# Replacements in a minibinder designed against a YdhR family protein

The target was a YdhR family protein from Cyanophyceae.

Target sequence: MIAVLVQFKLPASMTREHVKELFADIAFMFFDIPGLIRKYFLLAEDTDTVGGVYLWRSRQDAERYYTENFRLSIREQFGSEPFIIYFESPVVVDNMTGEAIAIS

Starting minibinder: SRRVTREDGRRIRKWRKDNRDLVKELVKILLKKLEEEDPDKHIFPFTVEADGKTFLISVLKDMSGKYTFFIRNADGELLAVVDEDGNEPPPQ

Predicted starting complex, target first:
Amino acid sequence: MIAVLVQFKLPASMTREHVKELFADIAFMFFDIPGLIRKYFLLAEDTDTVGGVYLWRSRQDAERYYTENFRLSIREQFGSEPFIIYFESPVVVDNMTGEAIAIS
Amino acid sequence: SRRVTREDGRRIRKWRKDNRDLVKELVKILLKKLEEEDPDKHIFPFTVEADGKTFLISVLKDMSGKYTFFIRNADGELLAVVDEDGNEPPPQ
Repeated sequence: MIAVLVQFKLPASMTREHVKELFADIAFMFFDIPGLIRKYFLLAEDTDTVGGVYLWRSRQDAERYYTENFRLSIREQFGSEPFIIYFESPVVVDNMTGEAIAIS
Repeated sequence: SRRVTREDGRRIRKWRKDNRDLVKELVKILLKKLEEEDPDKHIFPFTVEADGKTFLISVLKDMSGKYTFFIRNADGELLAVVDEDGNEPPPQ
């Protein structure tokens, strides 16, 4: 599995409360994204930094998602360049299901 | 705290598909209003009457000046999220 951290900056004109409402309203769009296991929408507590942590079934699924069009969308919507970093995630523990999933 | 399920997501996408002409009408009305009253804020509410119904619309103006519309029924239930063409925008 692959974990991806995405970070970018909010413009000063967008409030944290409006962004929380936005995130809640768009969450339905992330259902059924091919290869996406889980996403956290994130707001940094003390800064204008926002983004997400995504857990993907494969690197190929993640690479299909984080394209130049994805970067362009963030720039157009929020006015900042996203920082995107990939992590190999060899083991995932989920206490909601009581399972640990290891890479085969 | 709000709970959104996969069934809610299917309902939202189905409503937009089943109401394509109404969505285009709502977007047309909103774009006309925004030509007249283009506010400086990036998120702002509208109420629109169409098809004998009241819709509550939240409008997001992005940093490029493009709009996304969050269409709700009179009870505040989210019905659709659409761009200026009436299409669901790609997720972030």

None of these binders was made or assayed, so all structures and binding outcomes are computed predictions.

## Contacts around target Asp25, Phe28 and Gln77

Trial 1 introduced R6K/L78F. In the binder's first helix, Arg6 had packed against target Phe31 and paired with Asp32, while loop residue Leu78 lay against target Asp25 and Phe28. The variant was level with the starting design by the score, and the start remained the current lead. Lys6 lost the salt bridge, and the new phenylalanine kept the leucine's partners, suggesting room for a larger nonpolar group.

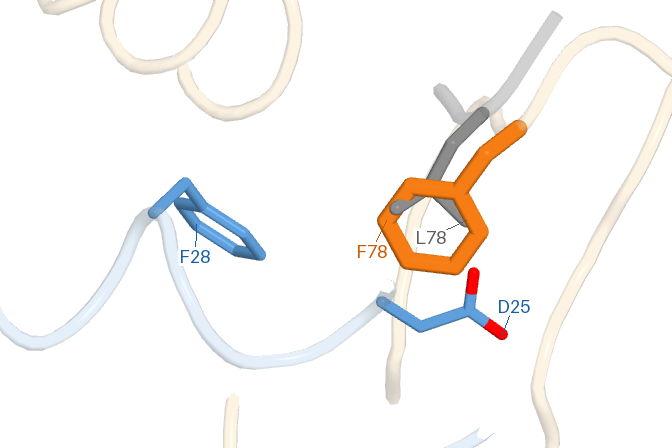
L78F beside target Asp25 and Phe28, with the old side chain gray, the new one orange and target residues blue. These views use one predicted model apiece and draw its polar contacts as dashes; the text counts only contacts that most of the models share.

Trial 2, R13Y/L78E, changed the same leucine along with Arg13, a first-helix residue hydrogen-bonded to the backbone of target Met29. By the score, the pair was inferior. Tyr13 traded that bond for packing on target Phe28, and Glu78 brought a negative charge close to target Asp25. Either the lost bond or charge repulsion could have been responsible.

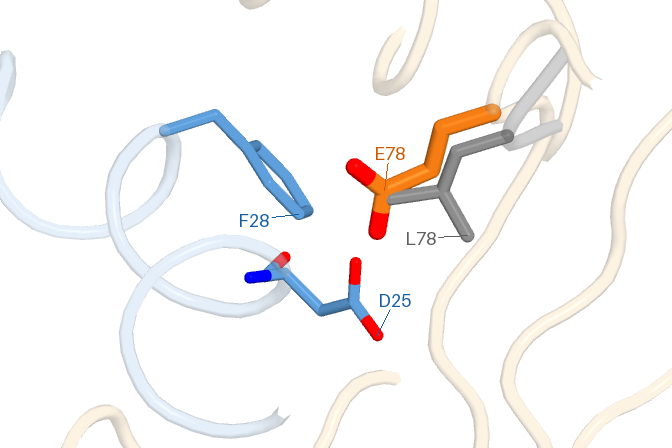
L78E with target Asp25 and Phe28.

In trial 3, D62T/R72H replaced binder Asp62, which rested on target Gln77 from the second strand, and Arg72, which paired with target Asp25 from the third. The score was essentially unchanged. Thr62 only grazed the target, and His72 hydrogen-bonded to Asp25, perhaps substituting for the salt bridge.

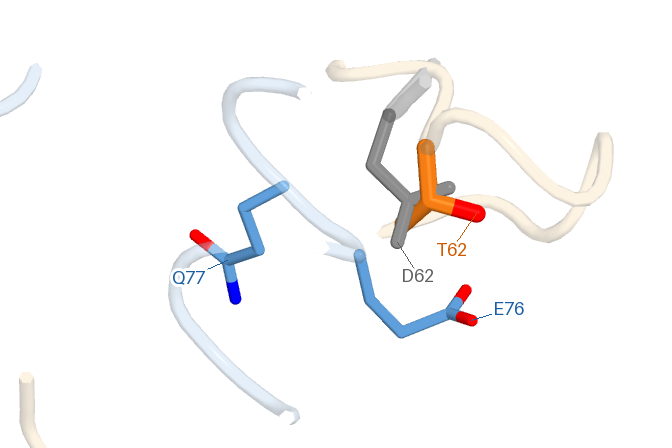
D62T with target Glu76 and Gln77.

Trial 4 tested D62Q/M63S/R72H, revisiting both positions and adding loop residue Met63. This methionine had packed against target Pro11 and Gln77 through Gly79, with backbone bonds to Glu76 and Gln77. The variant again matched the current lead. Gln62 still met target Gln77, and His72 had little contact. Ser63 kept the backbone bonds and added hydrogen bonds to the target's main chain, possibly offsetting lost packing.

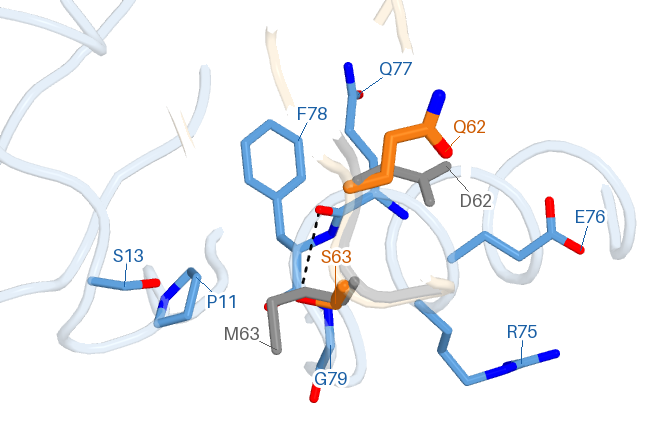
M63S and D62Q with target Pro11, Ser13 and Arg75 through Gly79.

Trial 5 combined R13F/M63T/L78R, altering the binder residues that had contacted target Met29, the Gln77 region and Phe28, respectively. The result was far inferior by the score. The complex could not be modelled reliably, so contacts offered no explanation.

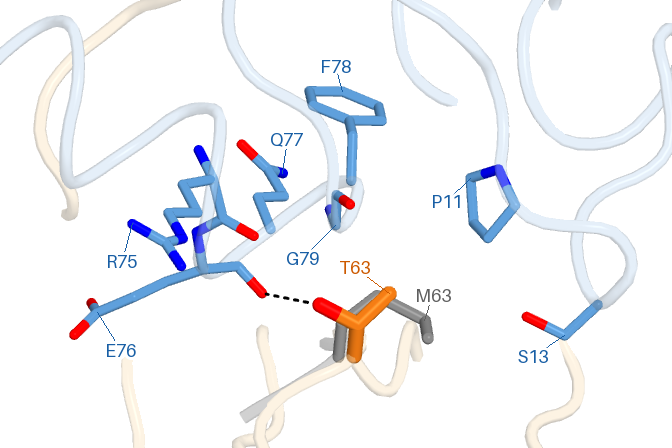
M63T with target Pro11, Ser13 and Arg75 through Gly79.

Trial 6, R13F/F70Y, again replaced the arginine bonded to target Met29, together with third-strand Phe70, which packed on target Leu22, Asp25 and Ile26. This design proved inferior by the score. Phe13 found no stable partner, and Tyr70 lost target Ile26. The missing hydrogen bond or the added hydroxyl beside a nonpolar patch may have contributed.

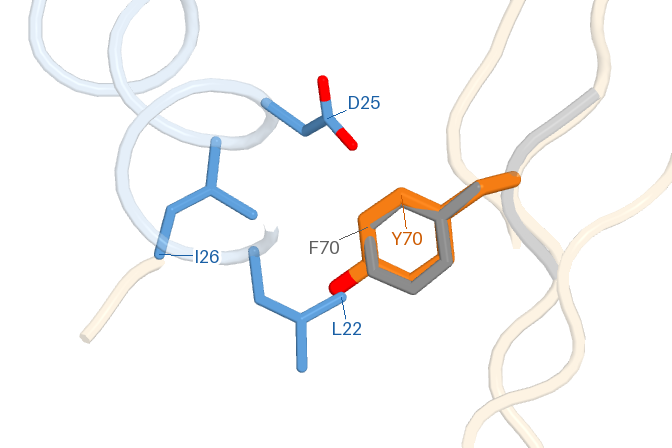
F70Y with target Leu22, Asp25 and Ile26.

## The binder's C-terminus and central strands

Trial 7 made the replacements S58K/Q92L. Ser58, in the second strand, had no persistent target contact. Terminal Gln92 packed on target Ile74 and bonded through its backbone to Lys39 and Tyr54. Superior by the score, this variant became the current lead. Lys58 formed salt bridges with target Glu21 and Asp25. Leu92 packed against target Phe23, Ile26 and Phe78, keeping the backbone bonds and adding one to Tyr65. Both charge pairing and nonpolar burial plausibly helped, though their shares were not separated.

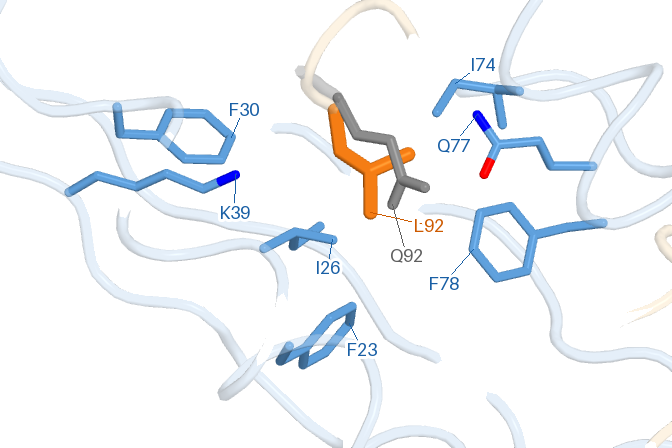
Q92L among target Phe23, Ile26, Phe30, Lys39, Ile74, Gln77 and Phe78.

Trial 8 examined R13V/S64F/K66E. Besides the bond from binder Arg13 to target Met29, this involved two contacts with target Glu76: packing and a backbone bond from loop residue Ser64, and a salt bridge from third-strand Lys66. By the score, the design was far inferior. Val13 packed on target Phe28, Phe64 lost the backbone bond, and Glu66 disengaged. Binder Asp62 also sat near target Glu76, so excess negative charge may have compounded the lost bonds.

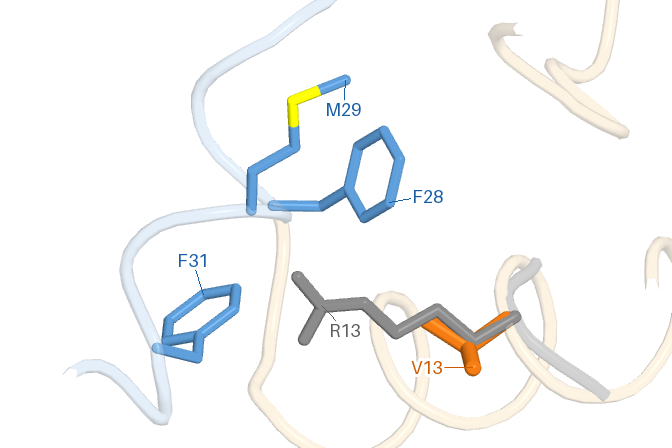
R13V with target Phe28, Met29 and Phe31.

Trial 9 introduced R13K/L60F/P91R. Binder Arg13 still bonded to target Met29, second-strand Leu60 only brushed target Leu22, and Pro91, in the tail, packed on target Met29, Phe30 and Tyr65. The combination was superior by the score and was carried forward. Lys13 lay against target Phe28, Phe60 covered target Met14 and Leu22, and binder His42 gained contacts with target Ser13 and Met14. Arg91 now bonded to the backbone of target Met29 while packing on Met29, Phe30 and Ile33. Broader packing with that backbone still engaged was a plausible explanation.

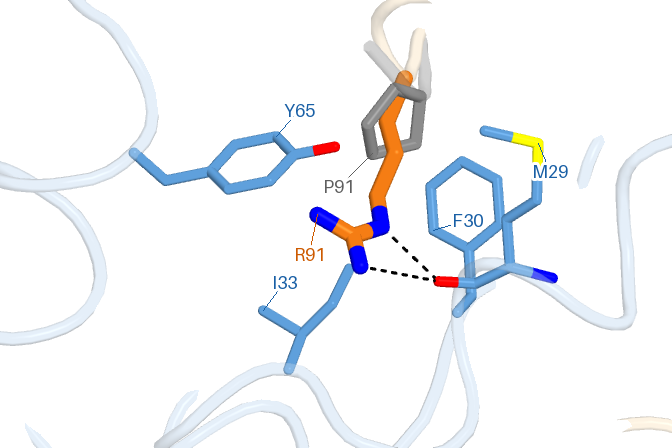
P91R with target Met29, Phe30, Ile33 and Tyr65.

In trial 10, D62Q/F70I replaced the binder aspartate resting on target Gln77 and the phenylalanine spanning target Leu22, Asp25 and Ile26. The score rated this pair superior, making it the current lead. Gln62 kept its predecessor's contact, whereas Ile70 touched only target Asp25, so the contacts did not explain the gain. Removing an acid near target Glu76 may have helped, although D62Q had brought no net gain with its partners in trial 4.

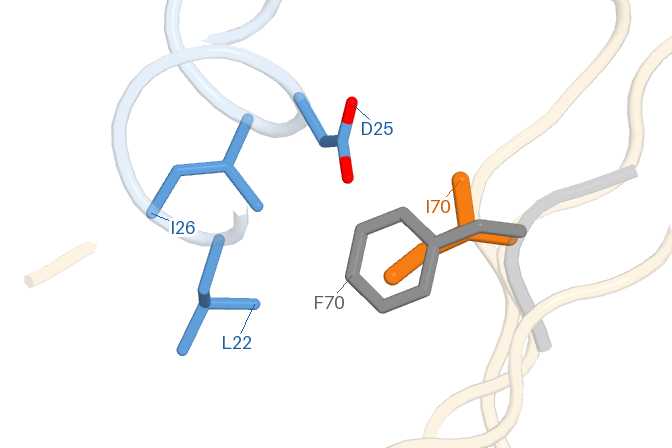
F70I with target Leu22, Asp25 and Ile26.

Trial 11, F60I/K61M/V81E, changed three binder strand residues. Phe60 had covered target Met14 and Leu22, Lys61 had grazed Met14, and Val81 had packed on Phe28. The variant was far inferior by the score. Ile60 scarcely reached target Leu22, Met61 remained peripheral, and Glu81 placed a carboxylate against target Phe28. Lost packing and a charge on a nonpolar surface were both likely costs.

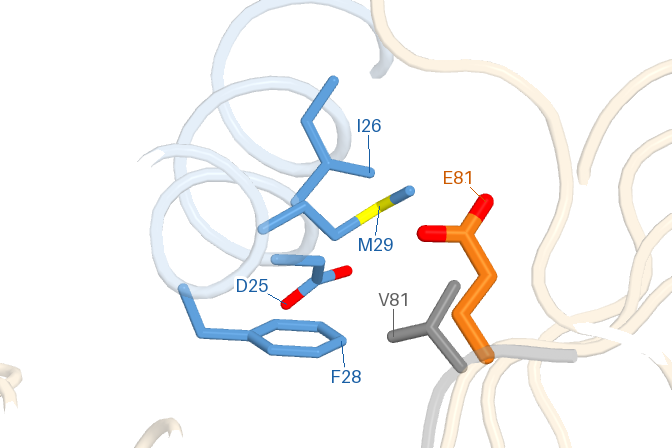
V81E with target Asp25, Ile26, Phe28 and Met29.

## The tail and the loops around the interface

Trial 12 tested H42F/L92Q. Binder loop residue His42 had bonded to target Ser13 and packed on Ser13 and Met14, while Leu92 sat among target Phe23, Ile26, Ile74 and Phe78. The score showed no clear difference, and the current lead stood. Phe42 disengaged, but Gln92 retained the backbone bonds and packing on target Ile74 and Phe78. Binder Arg10 gained a salt bridge to target Asp32, while Lys66 lost its bridge to Glu76. The leucine therefore appeared dispensable in this setting.

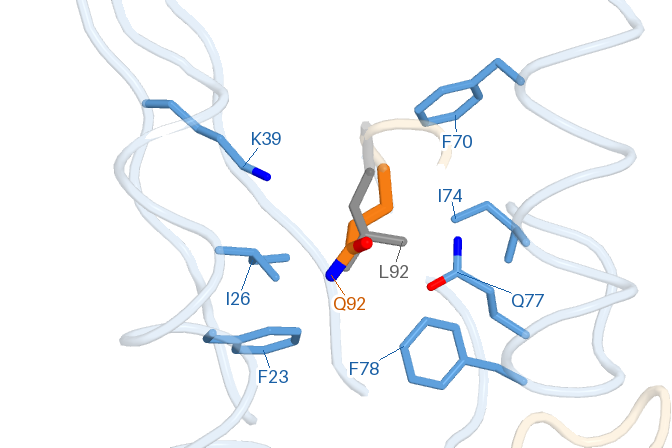
L92Q among target Phe23, Ile26, Lys39, Phe70, Ile74, Gln77 and Phe78.

Trial 13 applied Q62N/R91P to the binder glutamine on target Gln77 and the arginine bonded to target Met29. It gave a design inferior by the score. Asn62 packed on target Glu76 and Gln77, while Pro91 lost the hydrogen bond and target Ile33. The salt bridge from binder Lys66 also disappeared. These losses may have added up, though neither replacement was isolated.

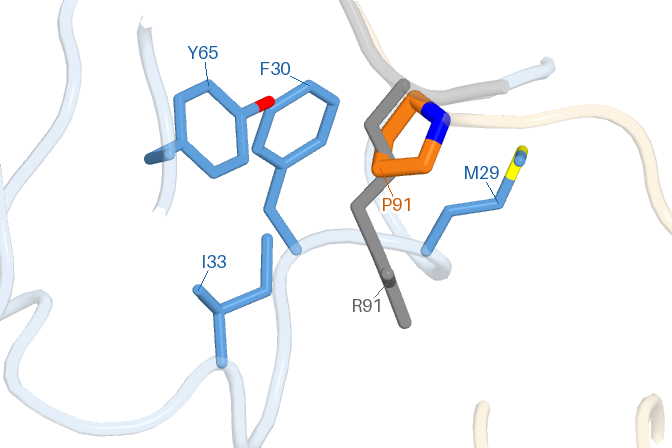
R91P with target Met29, Phe30, Ile33 and Tyr65.

In trial 14, R2Y/P90E altered both ends of the binder. Arg2 had paired with target Asp25, and Pro90 had lightly touched target Met29, Ser73 and Gln77. The variant was comparable by the score. Tyr2 made no lasting contact, and Glu90 packed on target Ser73. Binder Lys58 and Arg72 also paired with target Asp25, perhaps making Arg2 redundant.

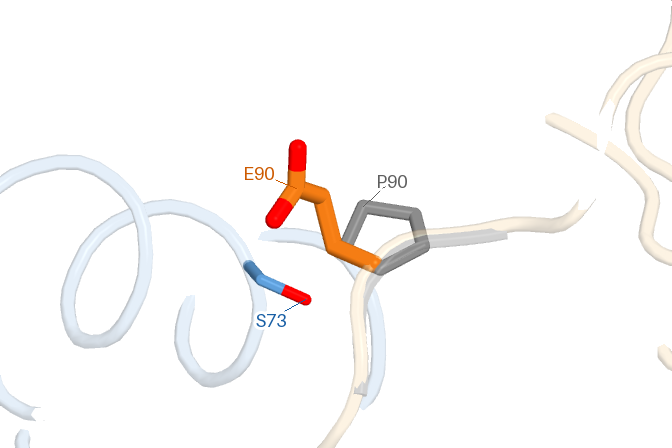
P90E with target Ser73.

Trial 15, F60Y/I70V, changed the binder ring on target Met14 and Leu22 and the isoleucine on target Asp25. By the score, the two designs were equivalent. Tyr60 left target Met14 to pack on His18, Glu21, Leu22 and Asp25, hydrogen-bonding to Asp25 and the backbone of Glu21 and Leu22. Val70 stayed on target Asp25. The extra bonds may only have repaid the cost of removing water from polar groups.

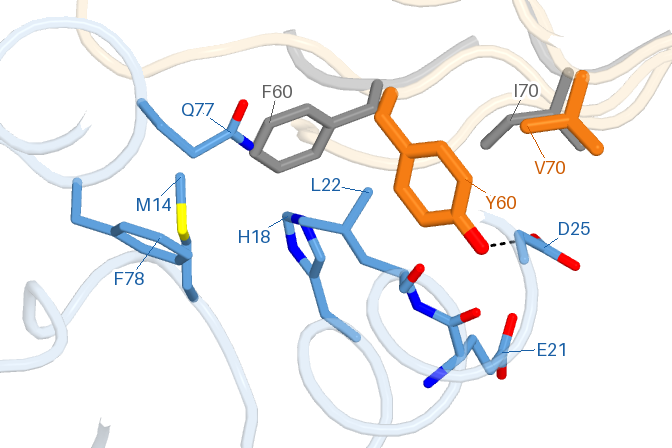
F60Y and I70V with target Met14, His18, Glu21, Leu22, Asp25, Gln77 and Phe78.

Trial 16 combined R2E/I12V/S64F. Binder Arg2 had paired with target Asp25, first-helix Ile12 had packed on target Phe28, and Ser64 had bonded to the backbone of target Glu76. The outcome was inferior by the score. Glu2 disengaged, Val12 stayed on target Phe28, and Phe64 kept the backbone bond while packing on target Arg75 and Glu76. The contacts gave no clear cause, although an added acid may have suited this acidic surface poorly.

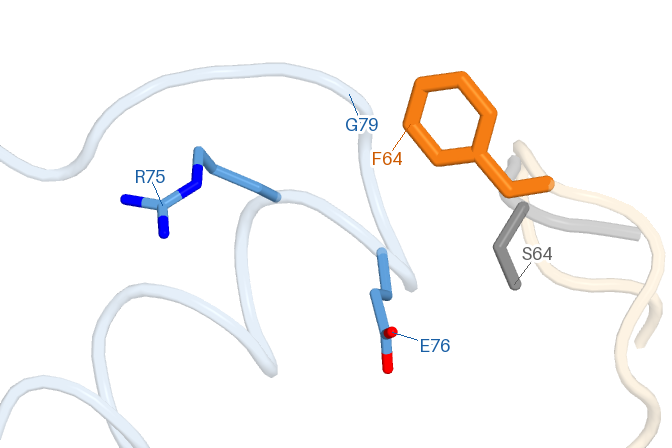
S64F with target Arg75, Glu76 and Gly79.

## Contacts along the target from His18 to Phe31

Trial 17 introduced I43T/R91F. First-strand Ile43 had packed on target His18, and Arg91 had contacted target Met29, Phe30 and Ile33. The score barely moved. Thr43 added a hydrogen bond to target His18, whereas Phe91 kept only packing on target Met29. Binder Arg6 gained a bond to the backbone of target Phe31. The arginine's hydrogen bond at position 91 thus seemed expendable, perhaps because of these gains.

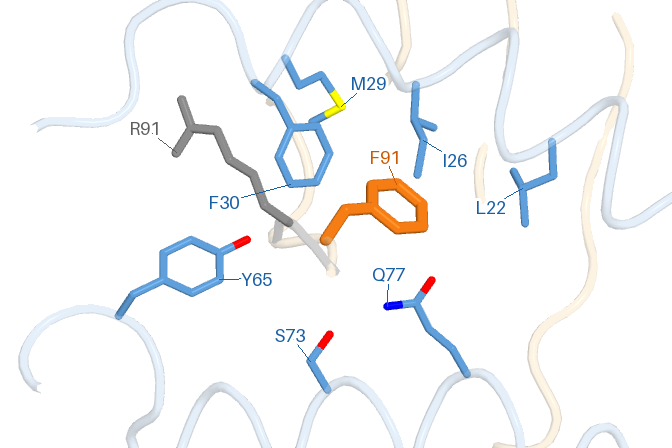
R91F with target Leu22, Ile26, Met29, Phe30, Tyr65, Ser73 and Gln77.

Trial 18 tested K13V/I43M/L92K, replacing the binder residues on target Phe28, on His18 and in the pocket at Phe23, respectively. Relative to the current lead, it was inferior by the score. Val13 stayed on target Phe28, and Met43 extended to target Glu21 and Leu22. Lys92 bonded to target Gln77 but lost Phe23, Ile26 and the backbone bond to Tyr65. A charge may have suited this pocket less well than neutral leucine or glutamine, though position 13 had also lost its positive charge.

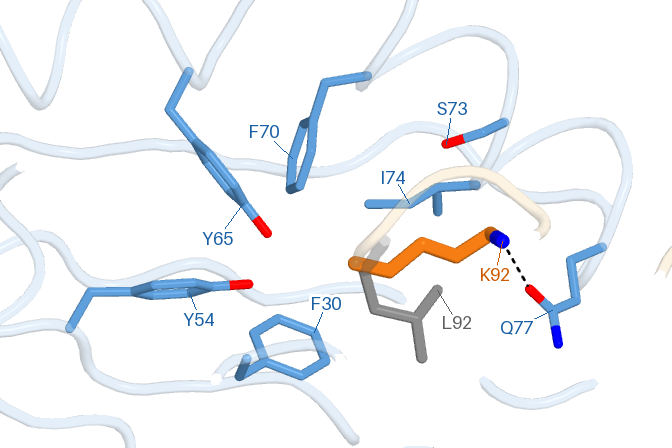
L92K with target Phe30, Tyr54, Tyr65, Phe70, Ser73, Ile74 and Gln77.

In trial 19, T5Y/K58F replaced binder loop residue Thr5, which skimmed target Phe31, and Lys58, which bridged target Glu21 and Asp25. The score placed the variant as inferior. Tyr5 remained marginal, and Phe58 hardly reached either acid, making the lost salt bridges the likeliest cause.

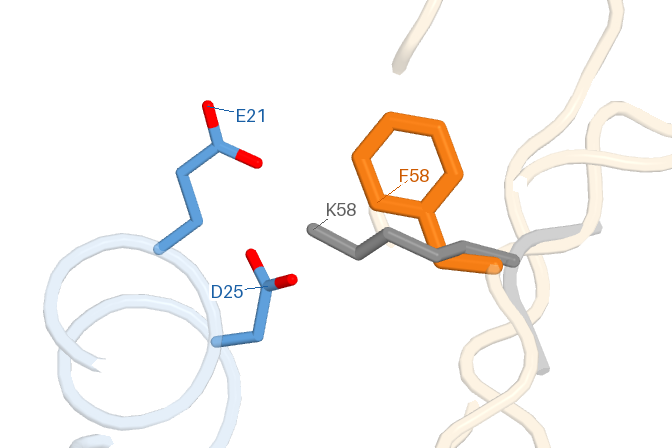
K58F with target Glu21 and Asp25.

## The final interface

The best design came from trial 10 and carried R13K/S58K/L60F/D62Q/F70I/P91R/Q92L. It was far superior to the start by the score, and its interface was predicted with confidence.

Final sequence: SRRVTREDGRRIKKWRKDNRDLVKELVKILLKKLEEEDPDKHIFPFTVEADGKTFLIKVFKQMSGKYTFIIRNADGELLAVVDEDGNEPPRL

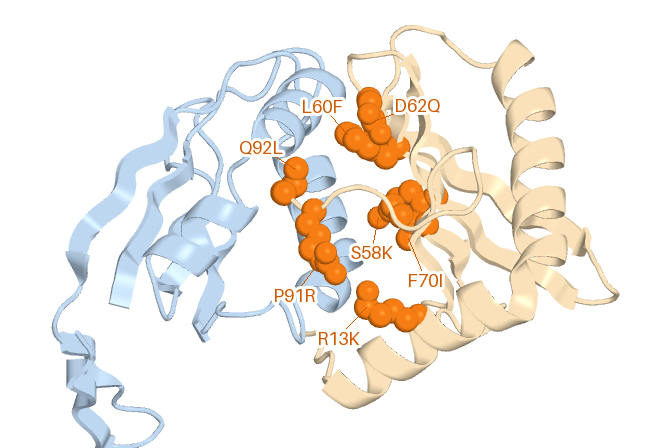
The final complex, with the target pale blue, the binder pale orange and side chains differing from the start as orange spheres.

The predictions favored positive charge facing the target's acids, especially binder Lys58 at Glu21 and Asp25, with Lys66 near Glu76. They also favored an aromatic ring at binder position 60 over target Leu22, and nonpolar residues at 12, 78 and 81 around target Phe28. Lysine or arginine was preferred at binder position 13, where every variant with an aromatic residue or valine was inferior, though always alongside other replacements.

The favored tail anchored its backbone to target Lys39, Tyr54 and Tyr65 and ended in a neutral side chain, leucine or glutamine. At binder position 91, arginine or phenylalanine could rest on target Met29. The loop at 63 and 64 was best kept bonded to the backbone of target Glu76 and Gln77, with glutamine at 62 and a modest aliphatic residue at 70.

Replacements to avoid, judged from predictions for combined changes, were acids near target Asp25, Phe28 or Glu76, lysine in the terminal pocket, phenylalanine at binder position 64, and loss of the charge at 58 or the ring at 60.